# Fitting a minibinder to a helical surface of a DUF222 protein

The site on the DUF222 domain-containing protein from Acrocarpospora pleiomorpha posed a problem of mixed chemistry. Its helices displayed leucines and methionines alongside glutamates, an arginine and several neutral polar groups. A binder had to cover greasy surface without stranding those charged and polar neighbours away from water.

The target sequence, possibly one domain of the protein: MRARGPSPAEVDPHWLPEPAVGHPVLREDALAEIVANPTPAMLPKIAITAALIVAEATGLPDVRPLLADRQEEARAQFEALAAEMLQLAGMGQVEGVASLESNATALHNRGRAALAVVAALADDPLQGARLAVVRAKQVRGLDPDTRLRLQVLGECTRFISSRG

The starting minibinder: MSVKKIRKYVEKKVKKAPGILKEELEKALALLSFIDNPNLAVKIVELIFIRAIRKAKKVSPKELKIIEKNFKEFLKWVKEEEKKDKQ

All structures and binding changes here came from computation on predicted interfaces, and none was measured.

In the starting model, the binder's second helix laid A30, L31 and F34 around target L81, while its third helix set L47, I48 and I50 against the patch formed by target L88 and M91. Salt bridges joined binder K27 and R51 to target E84, binder D36 to target R110, and binder R54 to target E95. A script chose the replacements, and each mutant was built on the best design so far and compared with it.

## L31I+I44R

With L31I+I44R, the binder's engagement with the target was predicted to be greatly impaired. Binder L31, on helix 2, had rested against target L81, E84 and M85, and I44, on helix 3, against target L107. The mutant could not be placed reliably, so its contacts were unknown. Branching near the backbone at position 31, or a charge beside a target leucine at position 44, could have spoiled the fit. The starting design was retained.

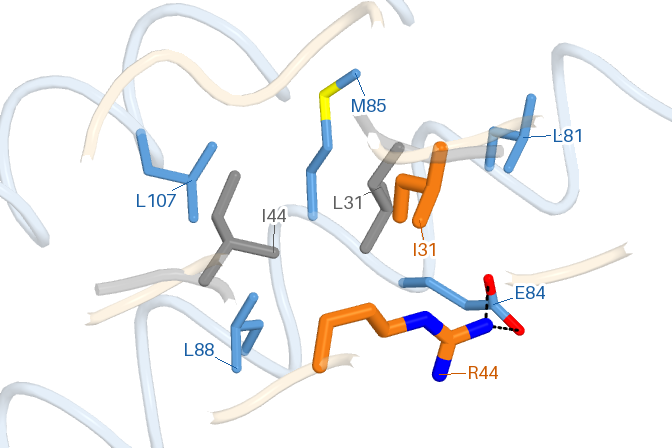
L31I+I44R near target L81, E84, M85, L88 and L107, with old side chains gray, new ones orange and target residues blue. These views use one predicted model apiece and draw its polar contacts as dashes; the discussion ignores those that don't recur across predictions.

## A30F+E46R

A30F+E46R was expected to improve binding greatly, and it became the best design so far. On helix 2, alanine had reached only target L81, whereas phenylalanine also covered target Q77 and A80. On helix 3, E46 had lacked a steady partner, and arginine merely grazed target L100.

Some contacts disappeared, including the salt bridge from binder D36 to target R110. The ring's broader coverage seemed the likelier source of the gain, although neither replacement was tested alone.

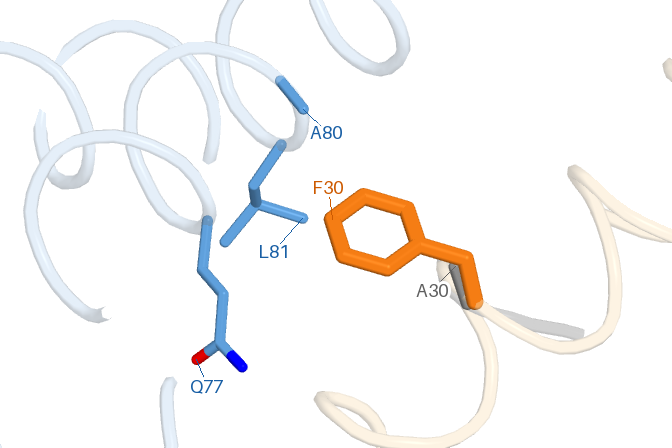
A30F beside target Q77, A80 and L81.

## N39D+I44T

Taken as a pair, N39D+I44T was predicted to bind more tightly than the best design so far, and both replacements were carried forward. Position 39, on helix 3, made no lasting target contact before or after. At position 44, isoleucine had leaned on target L107, while the smaller threonine lightly met target L88, N103 and L107.

Elsewhere, binder F34 gained a backbone hydrogen bond to target R110, and binder L40 and K43 reached target A106 and S99, respectively. A smaller side chain may have let the helices settle differently, but the added charge could also have contributed.

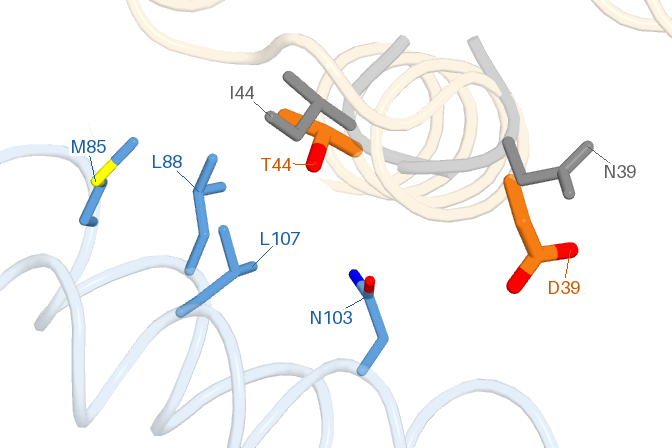
N39D+I44T with target M85, L88, N103 and L107.

## L31K+L47Q

Checked in silico, L31K+L47Q looked like a severe downgrade and was dropped. Binder L31 had touched target E84 and M85, and L47, on helix 3, had nestled among target L88, M91 and L100. No dependable bound arrangement emerged. Both replacements put polar groups where leucine had covered largely greasy surface, so the cost of removing their water was a plausible cause.

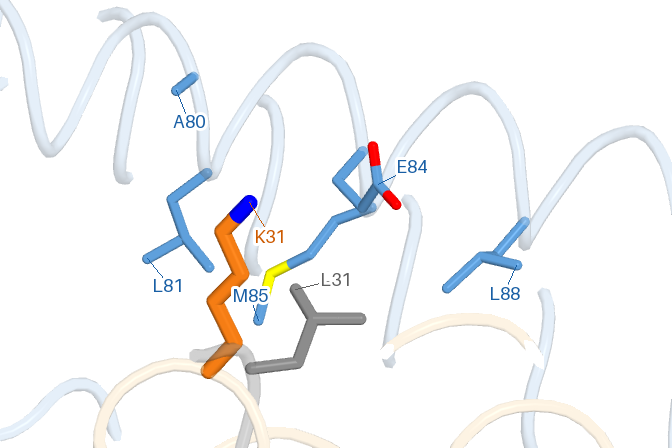
L31K near target L81, E84, M85 and L88.

## F34M+I48F

The F34M+I48F mutant gave a large loss in predicted affinity and was discarded. The ring of binder F34 had lain against target P61, Q77, F78 and L81, while I48, on helix 3, had met target L88. The modelled complex was too uncertain to supply new contacts. Flexible methionine may have been a poor substitute for a flat ring, or phenylalanine at position 48 may have crowded the interface.

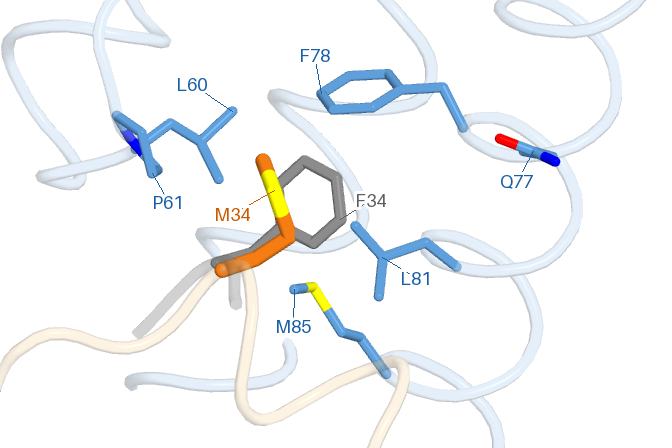
F34M among target P61, Q77, F78 and L81.

## K27R+F34I

Once the binder took on K27R+F34I, its modelled engagement was badly impaired, and neither replacement was kept. On helix 2, K27 had formed a salt bridge with target E84, which arginine only brushed. Isoleucine at position 34 kept target P61 and L81 and the backbone hydrogen bond, but lost target Q77 and F78. It also met target M85, which binder I35 no longer covered. Either the lost charge pair or the shorter reach could have explained the decline.

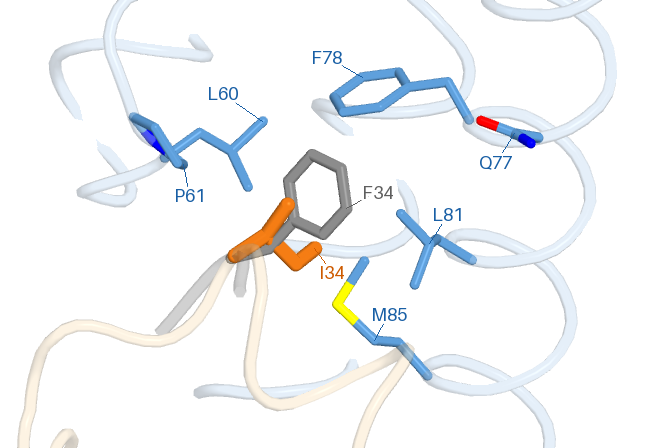
F34I with target P61, Q77, F78, L81 and M85.

## D36W+L47Y

D36W+L47Y was expected to weaken binding sharply and was set aside. In the binder's loop, D36 had skimmed target G59 and R110, whereas tryptophan lay against target P61. Tyrosine at position 47 gave up target M91, added target G92, N103 and L107, and hydrogen-bonded to the backbone of target L100.

Meanwhile, binder L40 lost target N103, and binder K43 lost target S99. The bulky rings may have displaced their neighbours, a reminder that added contacts need not mean a better fit.

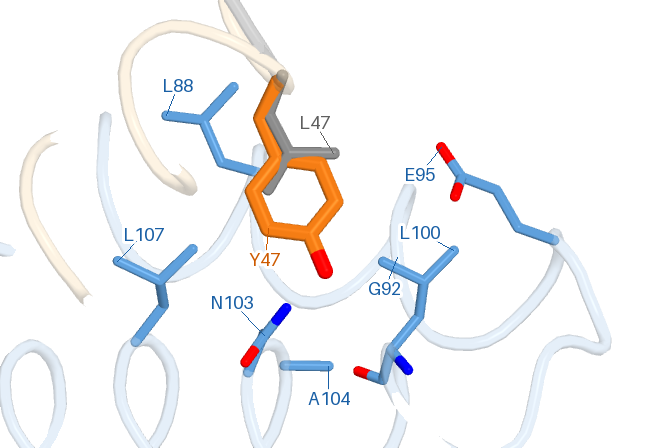
L47Y among target L88, G92, L100, N103 and L107.

## F30N+L31I

Taken together, F30N+L31I was predicted to bind far less tightly than the best design so far, which stayed unchanged. Asparagine at position 30 surrendered the ring's coverage of target Q77 and A80 and scarcely reached target L81. Isoleucine at position 31 kept target M85 but traded target E84 for L81. The backbone hydrogen bond from binder F34 also vanished. The result fitted a useful role for the ring, though L31I had appeared in another heavily weakened mutant.

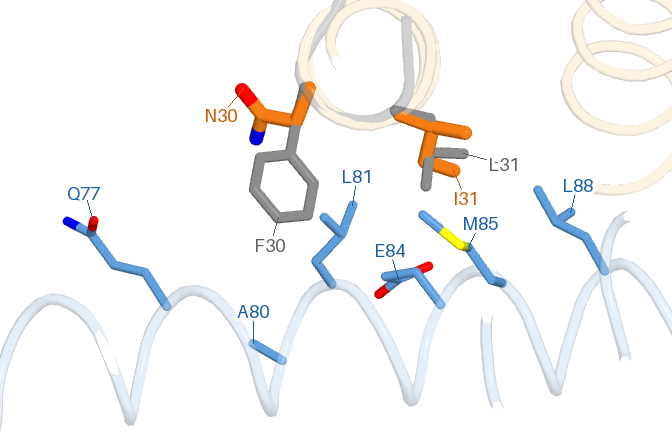
F30N+L31I beside target Q77, A80, L81, E84 and M85.

## S33Y+F34I

In silico, S33Y+F34I looked like a major downgrade and was not adopted. On helix 2, S33 had lightly touched target P61, while tyrosine found no stable partner. Isoleucine at position 34 again missed target Q77 and F78, and this time the backbone hydrogen bond went too. Binder L31 and I35 both lost target M85. Every mutant lacking F34 had fared much worse, which suggested that its ring mattered, although each carried a second replacement.

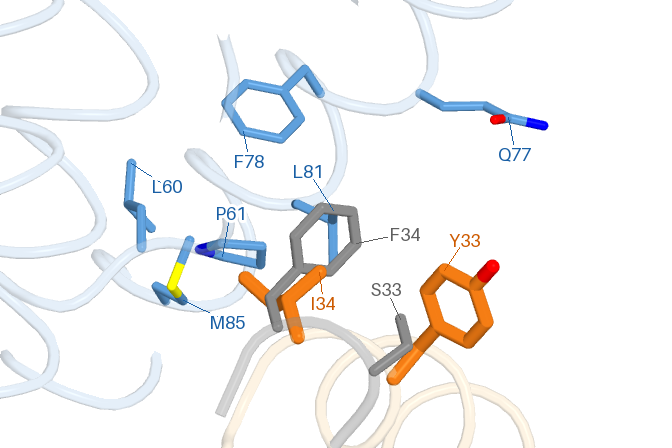
S33Y+F34I near target P61, Q77, F78, L81 and M85.

## K5Q

The K5Q mutant came out about level in predicted affinity and was not carried forward. Position 5 sat on binder helix 1, where neither lysine nor glutamine steadily touched the target. Removing a charge away from the interface apparently mattered little.

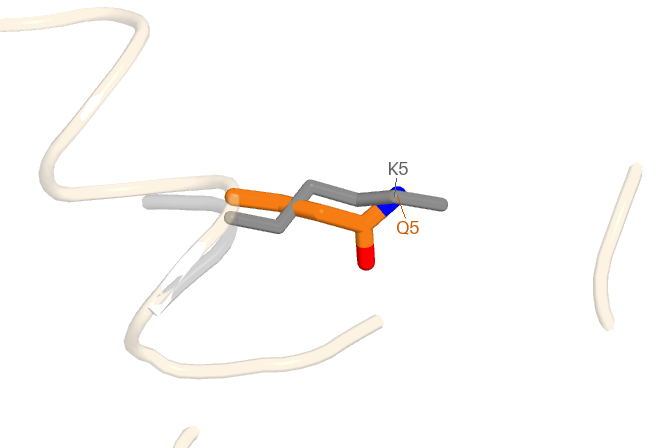
K5Q, with no target residue close enough to be drawn.

## R51H+R54M

With R51H+R54M on helix 3, engagement was predicted to be severely impaired, and the pair was rejected. Binder R51 had combined a salt bridge to target E84, a hydrogen bond to target Q87 and nonpolar contact with target L88 and M91. Binder R54 had paired with target E95. The mutant yielded no trustworthy placement. Histidine, shorter and mostly neutral, probably could not cover all of arginine's roles, but this pair alone could not apportion the loss.

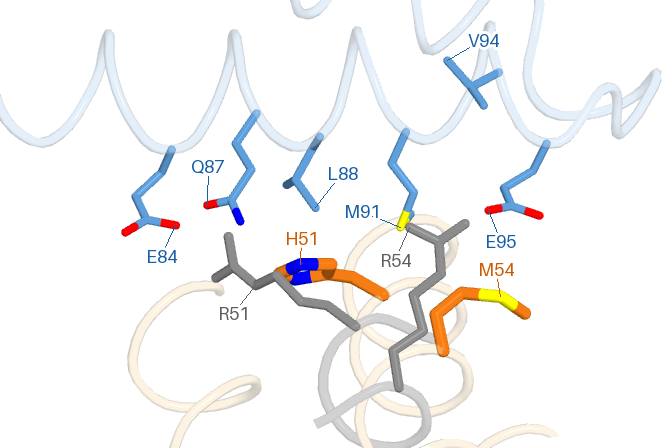
R51H+R54M with target E84, Q87, L88, M91 and E95.

## D36N+R54E

D36N+R54E was expected to leave binding about as it was, so the best design so far stood. Asparagine in the binder's loop kept only a faint contact with target G59. Glutamate at position 54 lost the salt bridge to target E95 and just grazed target M91. Tolerance of a charge reversal suggested that this bridge was dispensable, and pointed to R51H as the likelier cause of the preceding loss.

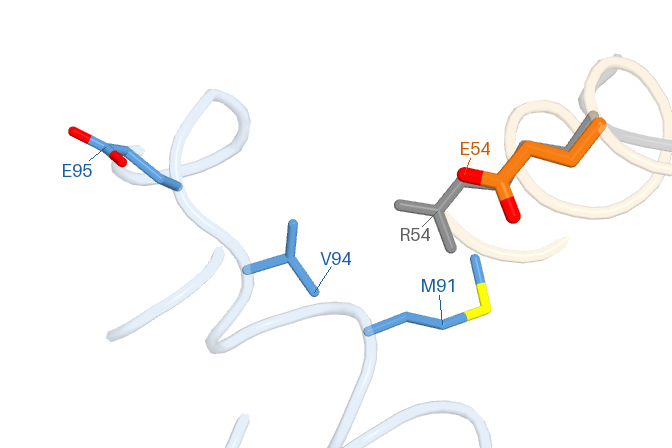
R54E near target M91, V94 and E95.

## L47M+R54S

As a pair, L47M+R54S was predicted to bind about as tightly as the best design so far, and it was not kept. Methionine preserved leucine's contacts with target L88, M91 and L100 and extended to target N103, A104 and L107, while binder L40 lost target N103 and A106. Serine at position 54 had no regular partner. Position 47 thus seemed to accept a flexible nonpolar chain, with gains perhaps offset by losses nearby.

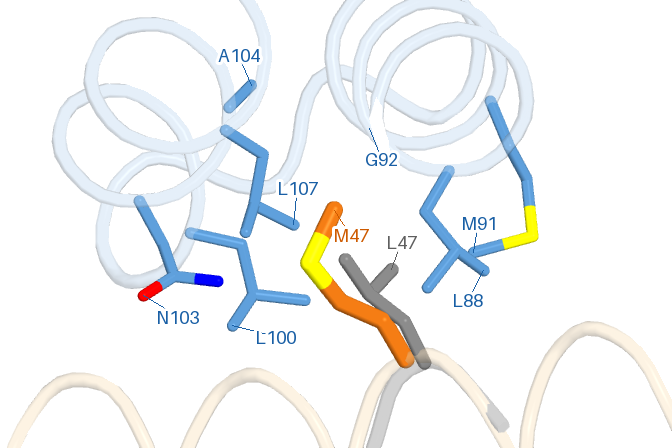
L47M among target L88, M91, L100, N103, A104 and L107.

## K27M+L31A

Checked computationally, K27M+L31A looked like a steep downgrade and was abandoned. Methionine at position 27 still lay against target E84 but could not form lysine's salt bridge. Alanine at position 31 hardly reached target E84 and M85, which leucine had covered, and binder R51 lost target L88. A missing charge pair and an underfilled interface were both plausible causes.

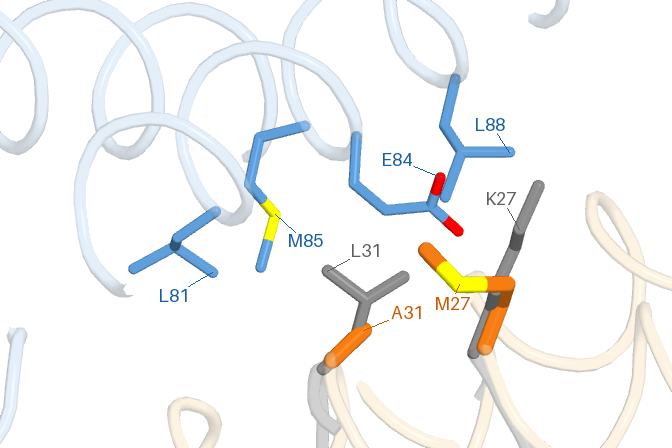
K27M+L31A beside target L81, E84, M85 and L88.

## N37E

The N37E mutant showed roughly unchanged predicted affinity and was left behind. Asparagine in the binder's loop had made no consistent contact, whereas glutamate formed a salt bridge with target R110. Exposed charge pairs often do little more than repay the cost of shedding water and fixing flexible side chains, which may have happened here.

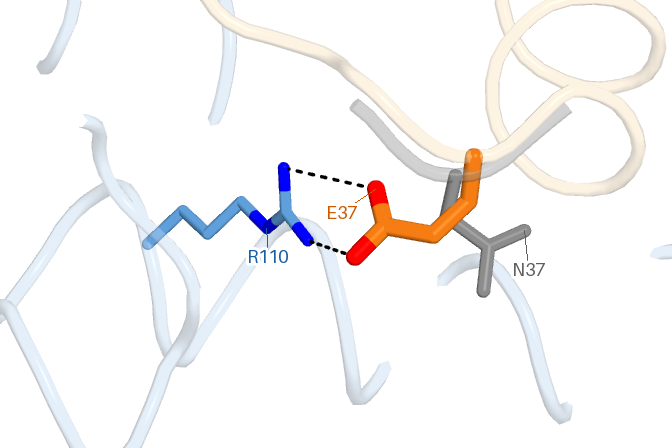
N37E with target R110.

## I35L+R54F

When the binder took on I35L+R54F, its computed engagement was impaired, and neither replacement was retained. Loop residue I35 had rested on target M85, but leucine only skimmed target M85 and R110. The neighbouring binder F34 lost its backbone hydrogen bond. Phenylalanine at position 54 lay against target M91 and E95 without a salt bridge. Since that position had tolerated glutamate and serine, the disturbed loop seemed the likelier cause.

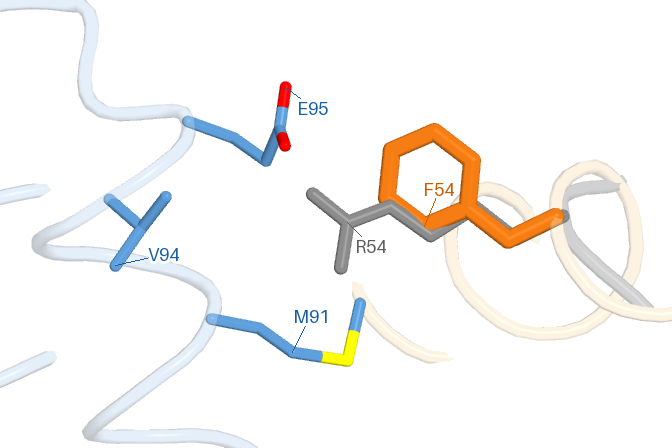
R54F beside target M91, V94 and E95.

## K43S

Taken alone, K43S was predicted to bind more tightly than the best design so far, and it was kept. On helix 3, lysine had lain against target S99 and N103. Serine stayed in contact with target N103 and formed a hydrogen bond to it. Along the same helix, binder R46, L47 and I50 gained contact with target L100, G92 and E95, respectively. This gain belonged to a single replacement, probably because a short hydroxyl side chain satisfied the target's amide and let the helix sit closer.

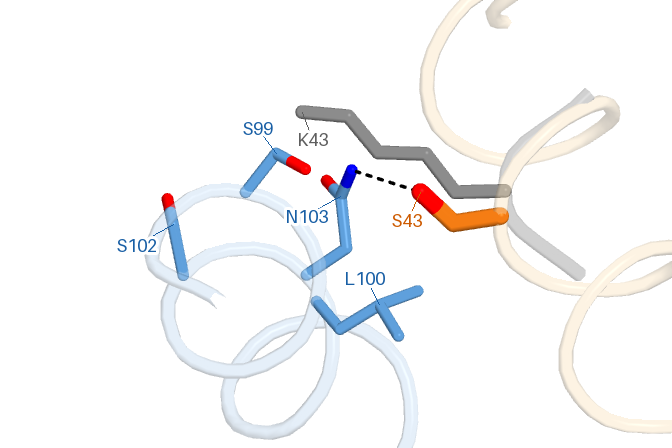
K43S near target S99, L100, S102 and N103.

## A30F+N39D+K43S+I44T+E46R

The best design overall combined these replacements. Its predicted binding was far better than that of the starting design, and its interface was modelled with confidence.

Its sequence: MSVKKIRKYVEKKVKKAPGILKEELEKALFLLSFIDNPDLAVSTVRLIFIRAIRKAKKVSPKELKIIEKNFKEFLKWVKEEEKKDKQ

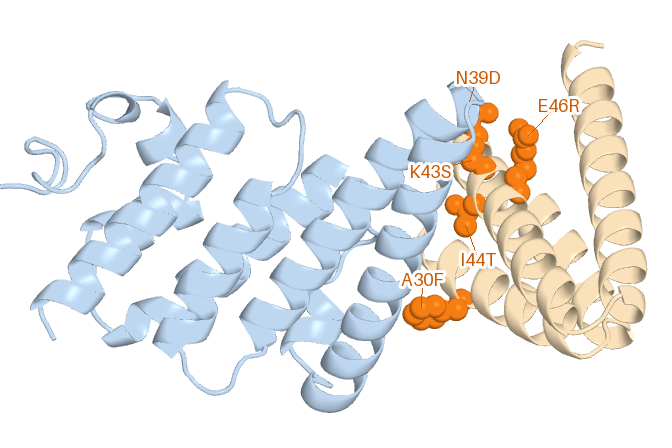
The whole final complex, with the target pale blue, the binder pale orange and the side chains that differ from the start as orange spheres.

## What this target wanted from a binder

On binder helix 2, the predictions favored aromatic rings at positions 30 and 34 over the surface around target Q77 and L81, with leucine at 31 and the loop's isoleucine at 35 against target M85. On helix 3, they favored leucine or methionine at 47 among target L88, M91 and L100, and small polar residues near target N103: serine at 43 and, less certainly, threonine at 44. Binder K27 and R51 appeared worth keeping opposite target E84, whereas salt bridges from positions 37 and 54 offered little predicted benefit.

The predictions argued against removing either ring, replacing binder L31 with a smaller, charged or beta-branched residue, placing glutamine or tyrosine at 47, and putting large side chains at 44 or 48. Those warnings came from paired replacements, so they applied most firmly to the combinations tried.